The target is a response regulator from Bacillaceae.

Target sequence: MKRILIIDDEPSICASLEFALEDEYEVESTTDPDQGVQLIKESHYHLCLLDLKIGNRDGLDVLQEIKQEKPGMIVIMITPTARLNRQ

Starting nanobody (VHH), numbered sequentially along the chain: QVQLQESGGGLVQAGGSLRLTCALSERILSIRVLGWFRQPPGKEREFVASLNTRNGRTHYTDSVKGRFTISRDNAENTLYLQMNSLKTEDTAVYYCAANLFSSPYHESDYAYWGQGTQVTVSS

Structure prediction before any mutation:
């Protein structure tokens, strides 16, 4: 079974994605991007789902860190909604 | 509401062993990760070990790998931490905790916490 890592600072998003994917994939997640990079260093994942904005961090900066640790890592950037106008 | 209660702490000589037990008041099917954290004297609480309840996958902090084993008994609704080859730096209050999604390390992701049990390792 393929392993997926989810990095998203919203617990409800992590739980919802886990529920949607867990029948076909082995899912782990974290709301902390630094711990997400640590998990990638320690374990093999076939895919990482990475939120574009993780708290105050830009998801693209986190992507750079991931690629520095594992250049061949497949990362899919996620944005569950276009909430740019929401305050 | 789930309540967690640790037991099995105490005083032990360096090189010795202890087994910590965490009793959960009832089975909650939404619990995805069970974990152990510890707070050494004068320091922040830190991750020790975690167990994924669906696939059995475990994670350990580096300083305890090969010495500590996390396990559980579903029938008894109980989480264990077997601590072998104890060192004085393992002295801490040990907490069990439960997480509702599959995040193994991050303390803030854990929703339910026990009250803690003291482990003291003497040289």
């Amino acid at each position: 079974m393929k392993r997926i890592l989810i990095i998203d600072d919203e617990p409800s998003i992590c739980a919802s994605l886990e529920f949607a994917l867990e029948d076909e994939y082995e899912v782990e997640s974290t709301t902390d991007p630094d711990q997400g990079v640590q998990l990638i260093k320690e374990s093999h994942y076939h895919l990482c789902l990475l939120d574009l904005k993780i708290g105050n961090r830009d998801g693209l900066d986190v992507l750079q860190e991931i690629k520095q640790e594992k250049p061949g890592m497949i990362v899919i950037m996620i944005t569950p909604t276009a909430r740019l106008n929401r305050q | 509401q789930v309540q967690l209660q640790e037991s099995g702490g105490g005083l032990v000589q360096a090189g010795g062993s202890l087994r910590l037990t965490c009793a959960l008041s009832e089975r909650i099917l939404s619990i995805r990760v069970l974990g152990w954290f510890r707070q050494p004297p004068g320091k922040e609480r830190e991750f020790v070990a975690s167990l994924n309840t669906r696939n059995g996958r475990t994670h350990y902090t580096d300083s305890v790998k090969g010495r500590f084993t996390i396990s559980r008994d579903n029938a008894e609704n109980t989480l264990y931490l077997q601590m072998n080859s104890l060192k004085t730096e393992d002295t801490a209050v040990y907490y069990c905790a439960a997480n509702l999604f599959s995040s193994p390390y991050h303390e803030s992701d854990y929703a339910y916490w026990g009250q803690g049990t003291q482990v003291t390792v003497s040289s």

All structures and outcomes described here were computed, and none was measured at the bench.

## Design 1: position 32

The first edit was R to L at position 32 in the binder's CDR1, where the arginine formed salt bridges with target E18 and E22. Predicted binding was much weaker, and the starting design remained the reference, the running best on which edits were made. The variant had no reliable binding pose, probably because leucine offered no charge to these two helix glutamates.

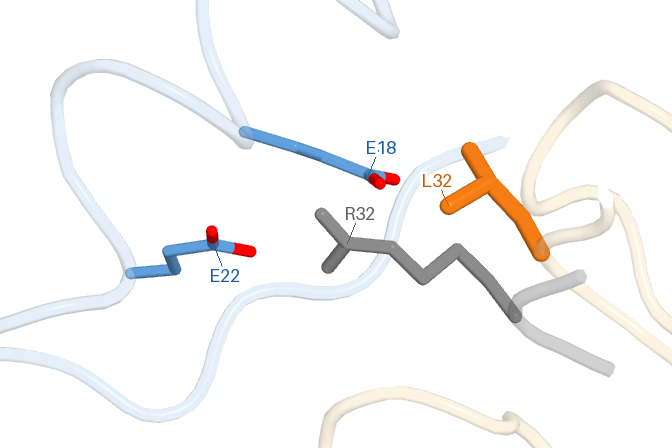
R to L at position 32 near target E18 and E22, with the old side chain gray, the new one orange and target residues blue. Only one of the repeated predictions is pictured each time, with dashes for its possible hydrogen bonds; the text follows the consensus of the predictions, so the two can differ.

## Design 2: position 103

In CDR3, the edit S to K at position 103 replaced a serine that hydrogen-bonded to the backbone of target S29. It was predicted to impair binding severely and was dropped. No dependable placement emerged. A serine reaching the target's backbone sits close to the surface, where lysine may have been too long.

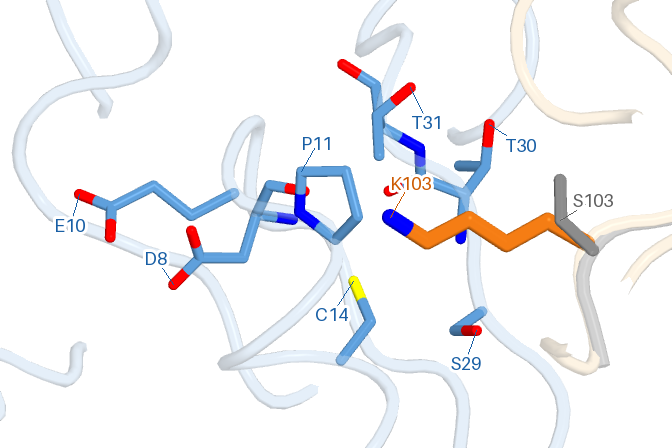
S to K at position 103, overlaid on the earlier pose, with target residues including S29, T30 and T31.

## Design 3: position 57

Next came R to G at position 57 in CDR2. The arginine formed a salt bridge with target E26 and lay against target R3, despite their like charges. Predicted affinity was lower, so R57 stayed. The pose became uncertain, suggesting that the salt bridge and packing had outweighed any repulsion, although glycine could also have loosened the loop.

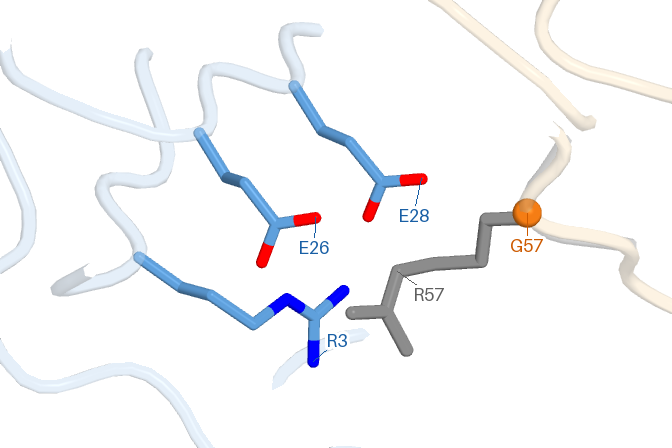
R to G at position 57 with target R3, E26 and E28.

## Design 4: position 55

The edit N to Y at position 55 changed a CDR2 asparagine that touched and hydrogen-bonded to target E26. Predicted binding was much stronger, and this became the reference. The tyrosine still rested on E26 but now hydrogen-bonded to the backbone of target E22 and Y25, while binder H59 gained packing against target E28. The larger side chain probably fitted better between helix and strand, enough to offset binder D62 now sitting near the like-charged target E42.

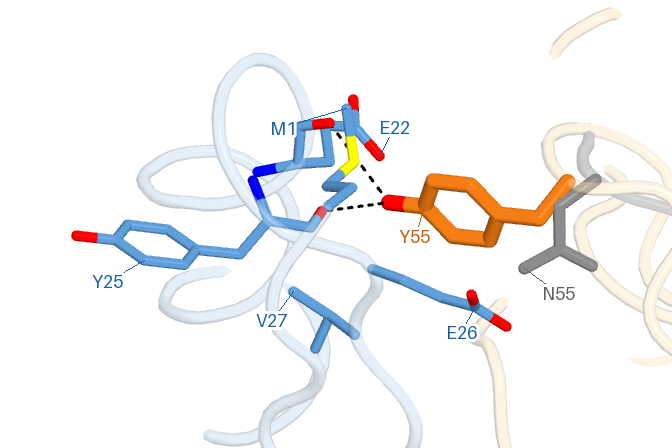
N to Y at position 55 with target M1, E22, Y25, E26 and V27.

## Design 5: position 52

With Y55 in place, N to T at position 52 altered a CDR2 residue that only grazed target V27. This was predicted to weaken binding and was not kept. The threonine just brushed target E28. Binder Y55 and H106 gained contacts, but H59 lost its packing on target E28 and Y105 let go of target E42. The effect may have been indirect, with the branched side chain shifting its neighbors.

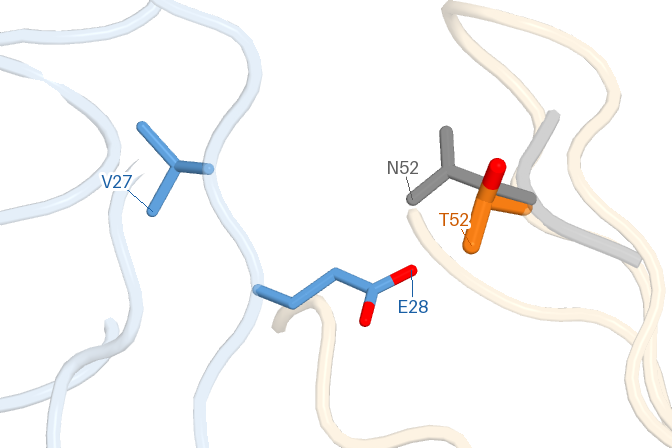
N to T at position 52 with target V27 and E28.

## Design 6: position 106

The CDR3 histidine replaced in H to Y at position 106 lay against target D32 and Q35. The edit was predicted to be harmless but no real help, so the reference kept H106. Tyrosine touched the same two residues, suggesting that either ring could cover this spot.

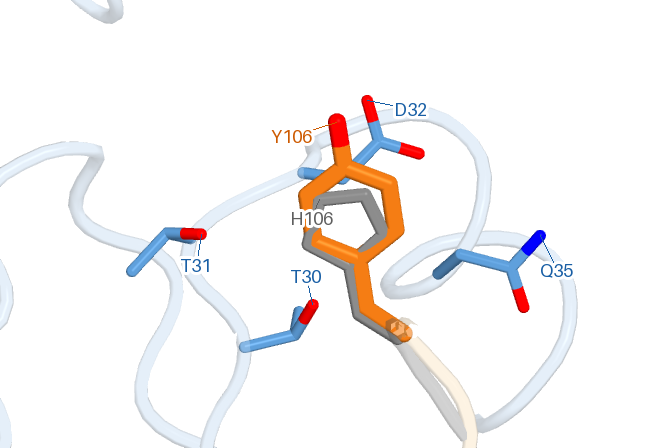
H to Y at position 106 with target T30, T31, D32 and Q35.

## Design 7: position 109

Further along CDR3 came D to T at position 109. The aspartate packed against target T31 and hydrogen-bonded to both its side chain and backbone. Predicted affinity was far lower, and D109 was retained.

Threonine made no lasting target contact. Binder R54 also lost a salt bridge to target D23, Y55 its bond to the E22 backbone, and F101 its contact with P11. New contacts from binder Y55 to target M1 and binder K65 to target E42 did not compensate. The carboxylate had probably helped to position the whole binder.

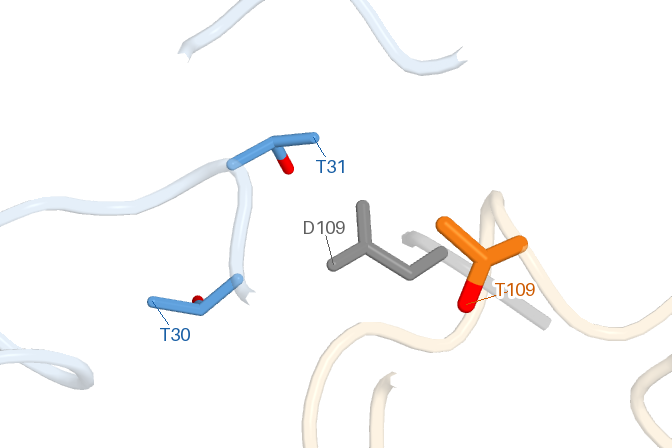
D to T at position 109 with target T30 and T31.

## Design 8: positions 55 and 103

This design combined Y to G at position 55 with S to N at position 103. The tyrosine had covered target E26 and bonded to the backbone of E22 and Y25, while the serine bonded to that of S29. The pair was predicted to be very harmful, and both were discarded. There was no trustworthy pose. Losing the ring and crowding the serine's site are both plausible causes, but they could not be separated.

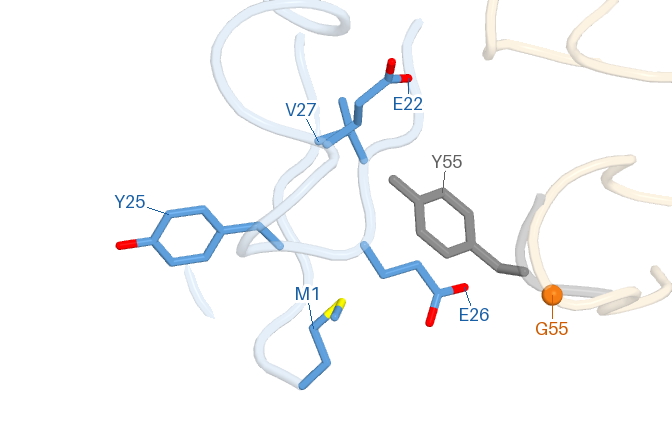
Y to G at position 55, overlaid on the earlier pose, with target M1, E22, Y25, E26 and V27.

## Design 9: position 103

The edit S to Y at position 103 put a hydroxyl-bearing ring in place of the serine bonded to the target's S29 backbone. Predicted binding was far weaker, leaving the reference unchanged. Again the binder found no convincing placement. Every replacement tried here was larger than serine, which points to limited room, though the asparagine was never tested alone.

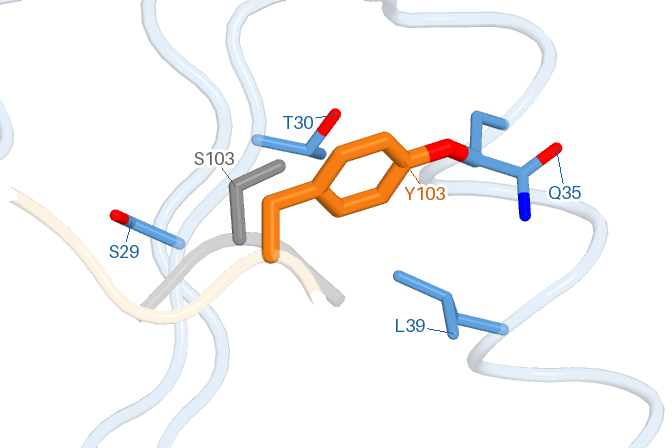
S to Y at position 103 with target S29, T30, Q35 and L39.

## Design 10: position 104

Next door, P to F at position 104 replaced a proline resting on target L39. It was predicted to improve binding, and the new reference carried both Y55 and F104.

Phenylalanine kept the L39 contact and also reached target E28. Binder Y55 gained packing and a backbone hydrogen bond at target V27, and binder S102 settled against E28. In exchange, binder R32 lost target E18, and S102 lost its backbone-to-backbone bond with target S29. The broader nonpolar side chain probably covered the patch around L39 better, though removing proline may also have let the loop adjust.

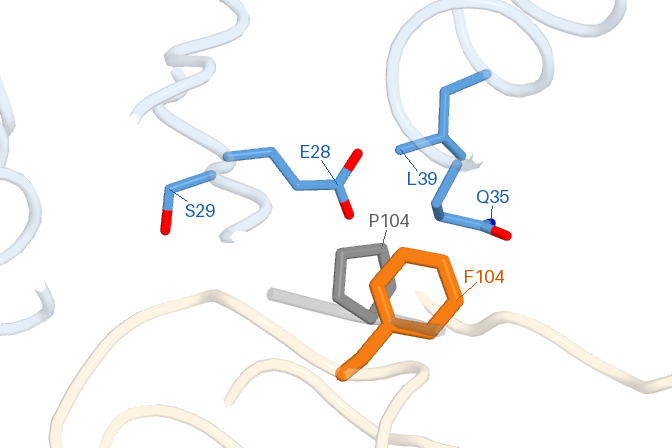
P to F at position 104 with target E28, S29, Q35 and L39.

## Design 11: positions 55 and 102

Two edits came together, Y to F at position 55 and S to H at position 102. The tyrosine packed along target Y25, E26 and V27 and hydrogen-bonded to the backbone of E22, Y25 and V27. The serine hydrogen-bonded to target E18 and S29 and touched E28. Predicted affinity was higher, and both edits entered the reference.

F55 lost the hydrogen bonds but extended its packing to target M1 and E22. H102 packed against target E18 and V27, hydrogen-bonded to E22, kept a backbone hydrogen bond to E18, and restored the backbone pairing with S29. Binder F101 lost target P11, C14 and T31. This design alone could not show which edit was responsible.

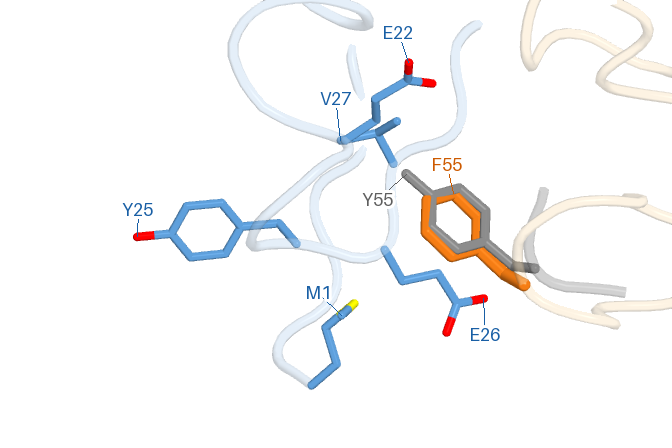
Y to F at position 55 with target M1, E22, Y25, E26 and V27.

## Design 12: position 55

The edit F to Y at position 55 returned the hydroxyl to a ring touching target M1, E22, Y25, E26 and V27, with H102 still present. Predicted binding was essentially unchanged, so F55 stayed. Tyrosine regained its backbone hydrogen bonds and kept similar packing, apart from E22. Since the rings were interchangeable here, the previous gain most likely came from H102, which could both fill space and hydrogen-bond to a glutamate.

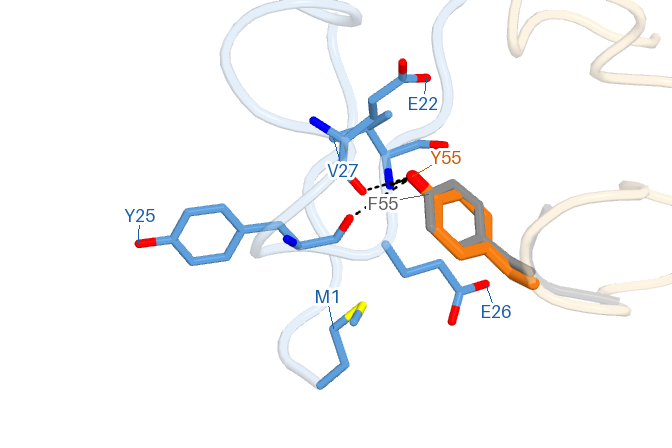
F to Y at position 55 with target M1, E22, Y25, E26 and V27.

## Design 13: position 57

With R to E at position 57, the charge was reversed on the residue that touched target R3 and paired with target E26. This was predicted to weaken binding greatly and was rejected. No reliable pose remained. Glutamate might have paired with R3, but it would also have faced target E26 and E28. Together with the glycine result, this suggests that the acidic residues dominate the site.

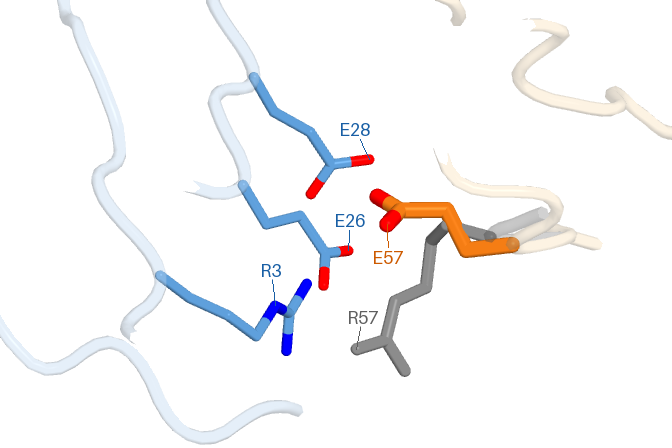
R to E at position 57, overlaid on the earlier pose, with target R3, E26 and E28.

## Design 14: positions 101 and 104

Here F to N at position 101 accompanied F to Y at position 104. In the reference, F101 lay against target A15 and F19, and F104 against L39. Predicted affinity was much lower, and both phenylalanines were kept. The complex could not be modelled with confidence. Each edit brought a polar group to a nonpolar contact, so either or both could have been responsible.

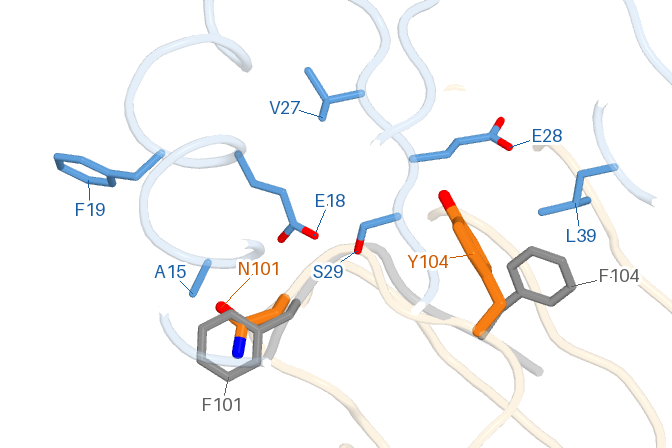
F to N at position 101 and F to Y at position 104, with target residues including A15, F19 and L39.

## Design 15: position 102

The edit H to K at position 102 removed the ring that packed against target E18 and V27 and hydrogen-bonded to E22. It was predicted to be severely harmful, so H102 remained. The binder had no well-defined pose. Although lysine suited the nearby glutamates in charge, its long, flexible chain probably fitted less well than either histidine or the earlier serine.

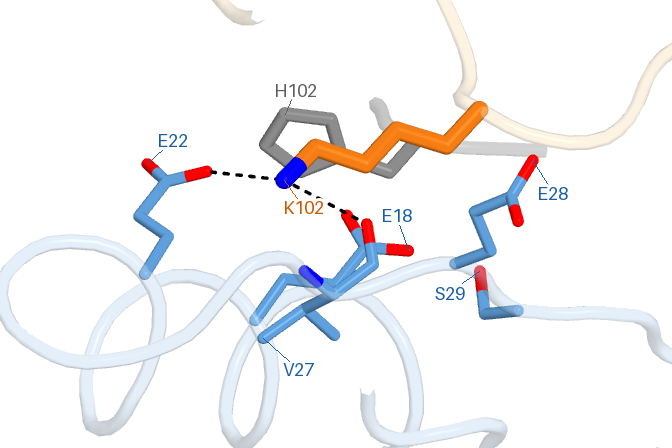
H to K at position 102 with target E18, E22, V27, E28 and S29.

## Design 16: positions 55 and 104

This design paired F to M at position 55 with F to M at position 104. The first ring touched target M1, E22 and Y25 through V27, and the second touched L39. Predicted binding was much weaker, and neither edit was adopted. The pose was again uncertain. Flexible methionine may be a poor substitute for a flat ring at one or both sites, but neither edit was tested alone.

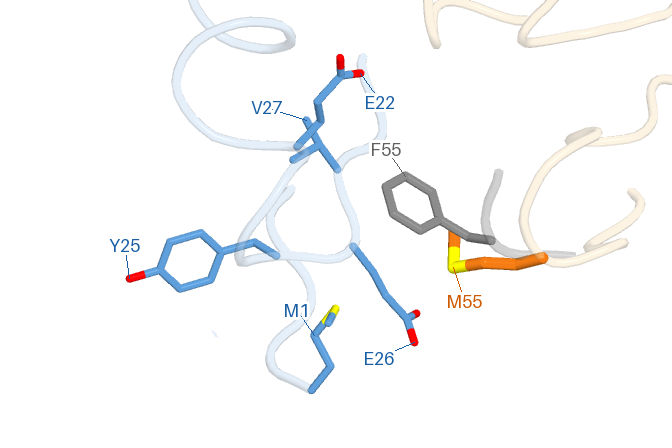
F to M at position 55 with target M1, E22, Y25, E26 and V27.

## The resulting binder

The best overall was design 11, carrying N to F at position 55, S to H at position 102 and P to F at position 104. Its interface was modelled with confidence, and its predicted binding was much stronger than the starting design's.

Final sequence: QVQLQESGGGLVQAGGSLRLTCALSERILSIRVLGWFRQPPGKEREFVASLNTRFGRTHYTDSVKGRFTISRDNAENTLYLQMNSLKTEDTAVYYCAANLFHSFYHESDYAYWGQGTQVTVSS

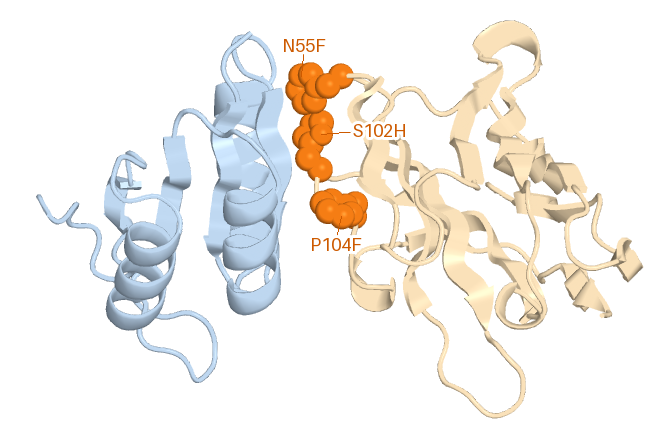
The whole final complex, with the target pale blue, the binder pale orange and the side chains that differ from the start as orange spheres.

## What this target wants

The predictions favor binder arginines at position 32, facing target E22, and position 57, facing target E26. They favor an aromatic ring at 55, either F or Y, along target E22 to V27, and histidine at 102 among target E18, E22 and V27. Position 103 appears to need a small residue such as serine. Phenylalanine at 104 suits target L39, and F101 covers target A15 and F19, though its contribution was never isolated. Position 106 accepts H or Y.

The predictions argue against removing or reversing those arginine charges, enlarging 103, or placing lysine at 102 merely because glutamates are nearby. They also favor keeping N52 and D109, even though N52 hardly reached the target and D109 was not among the final design's contacts.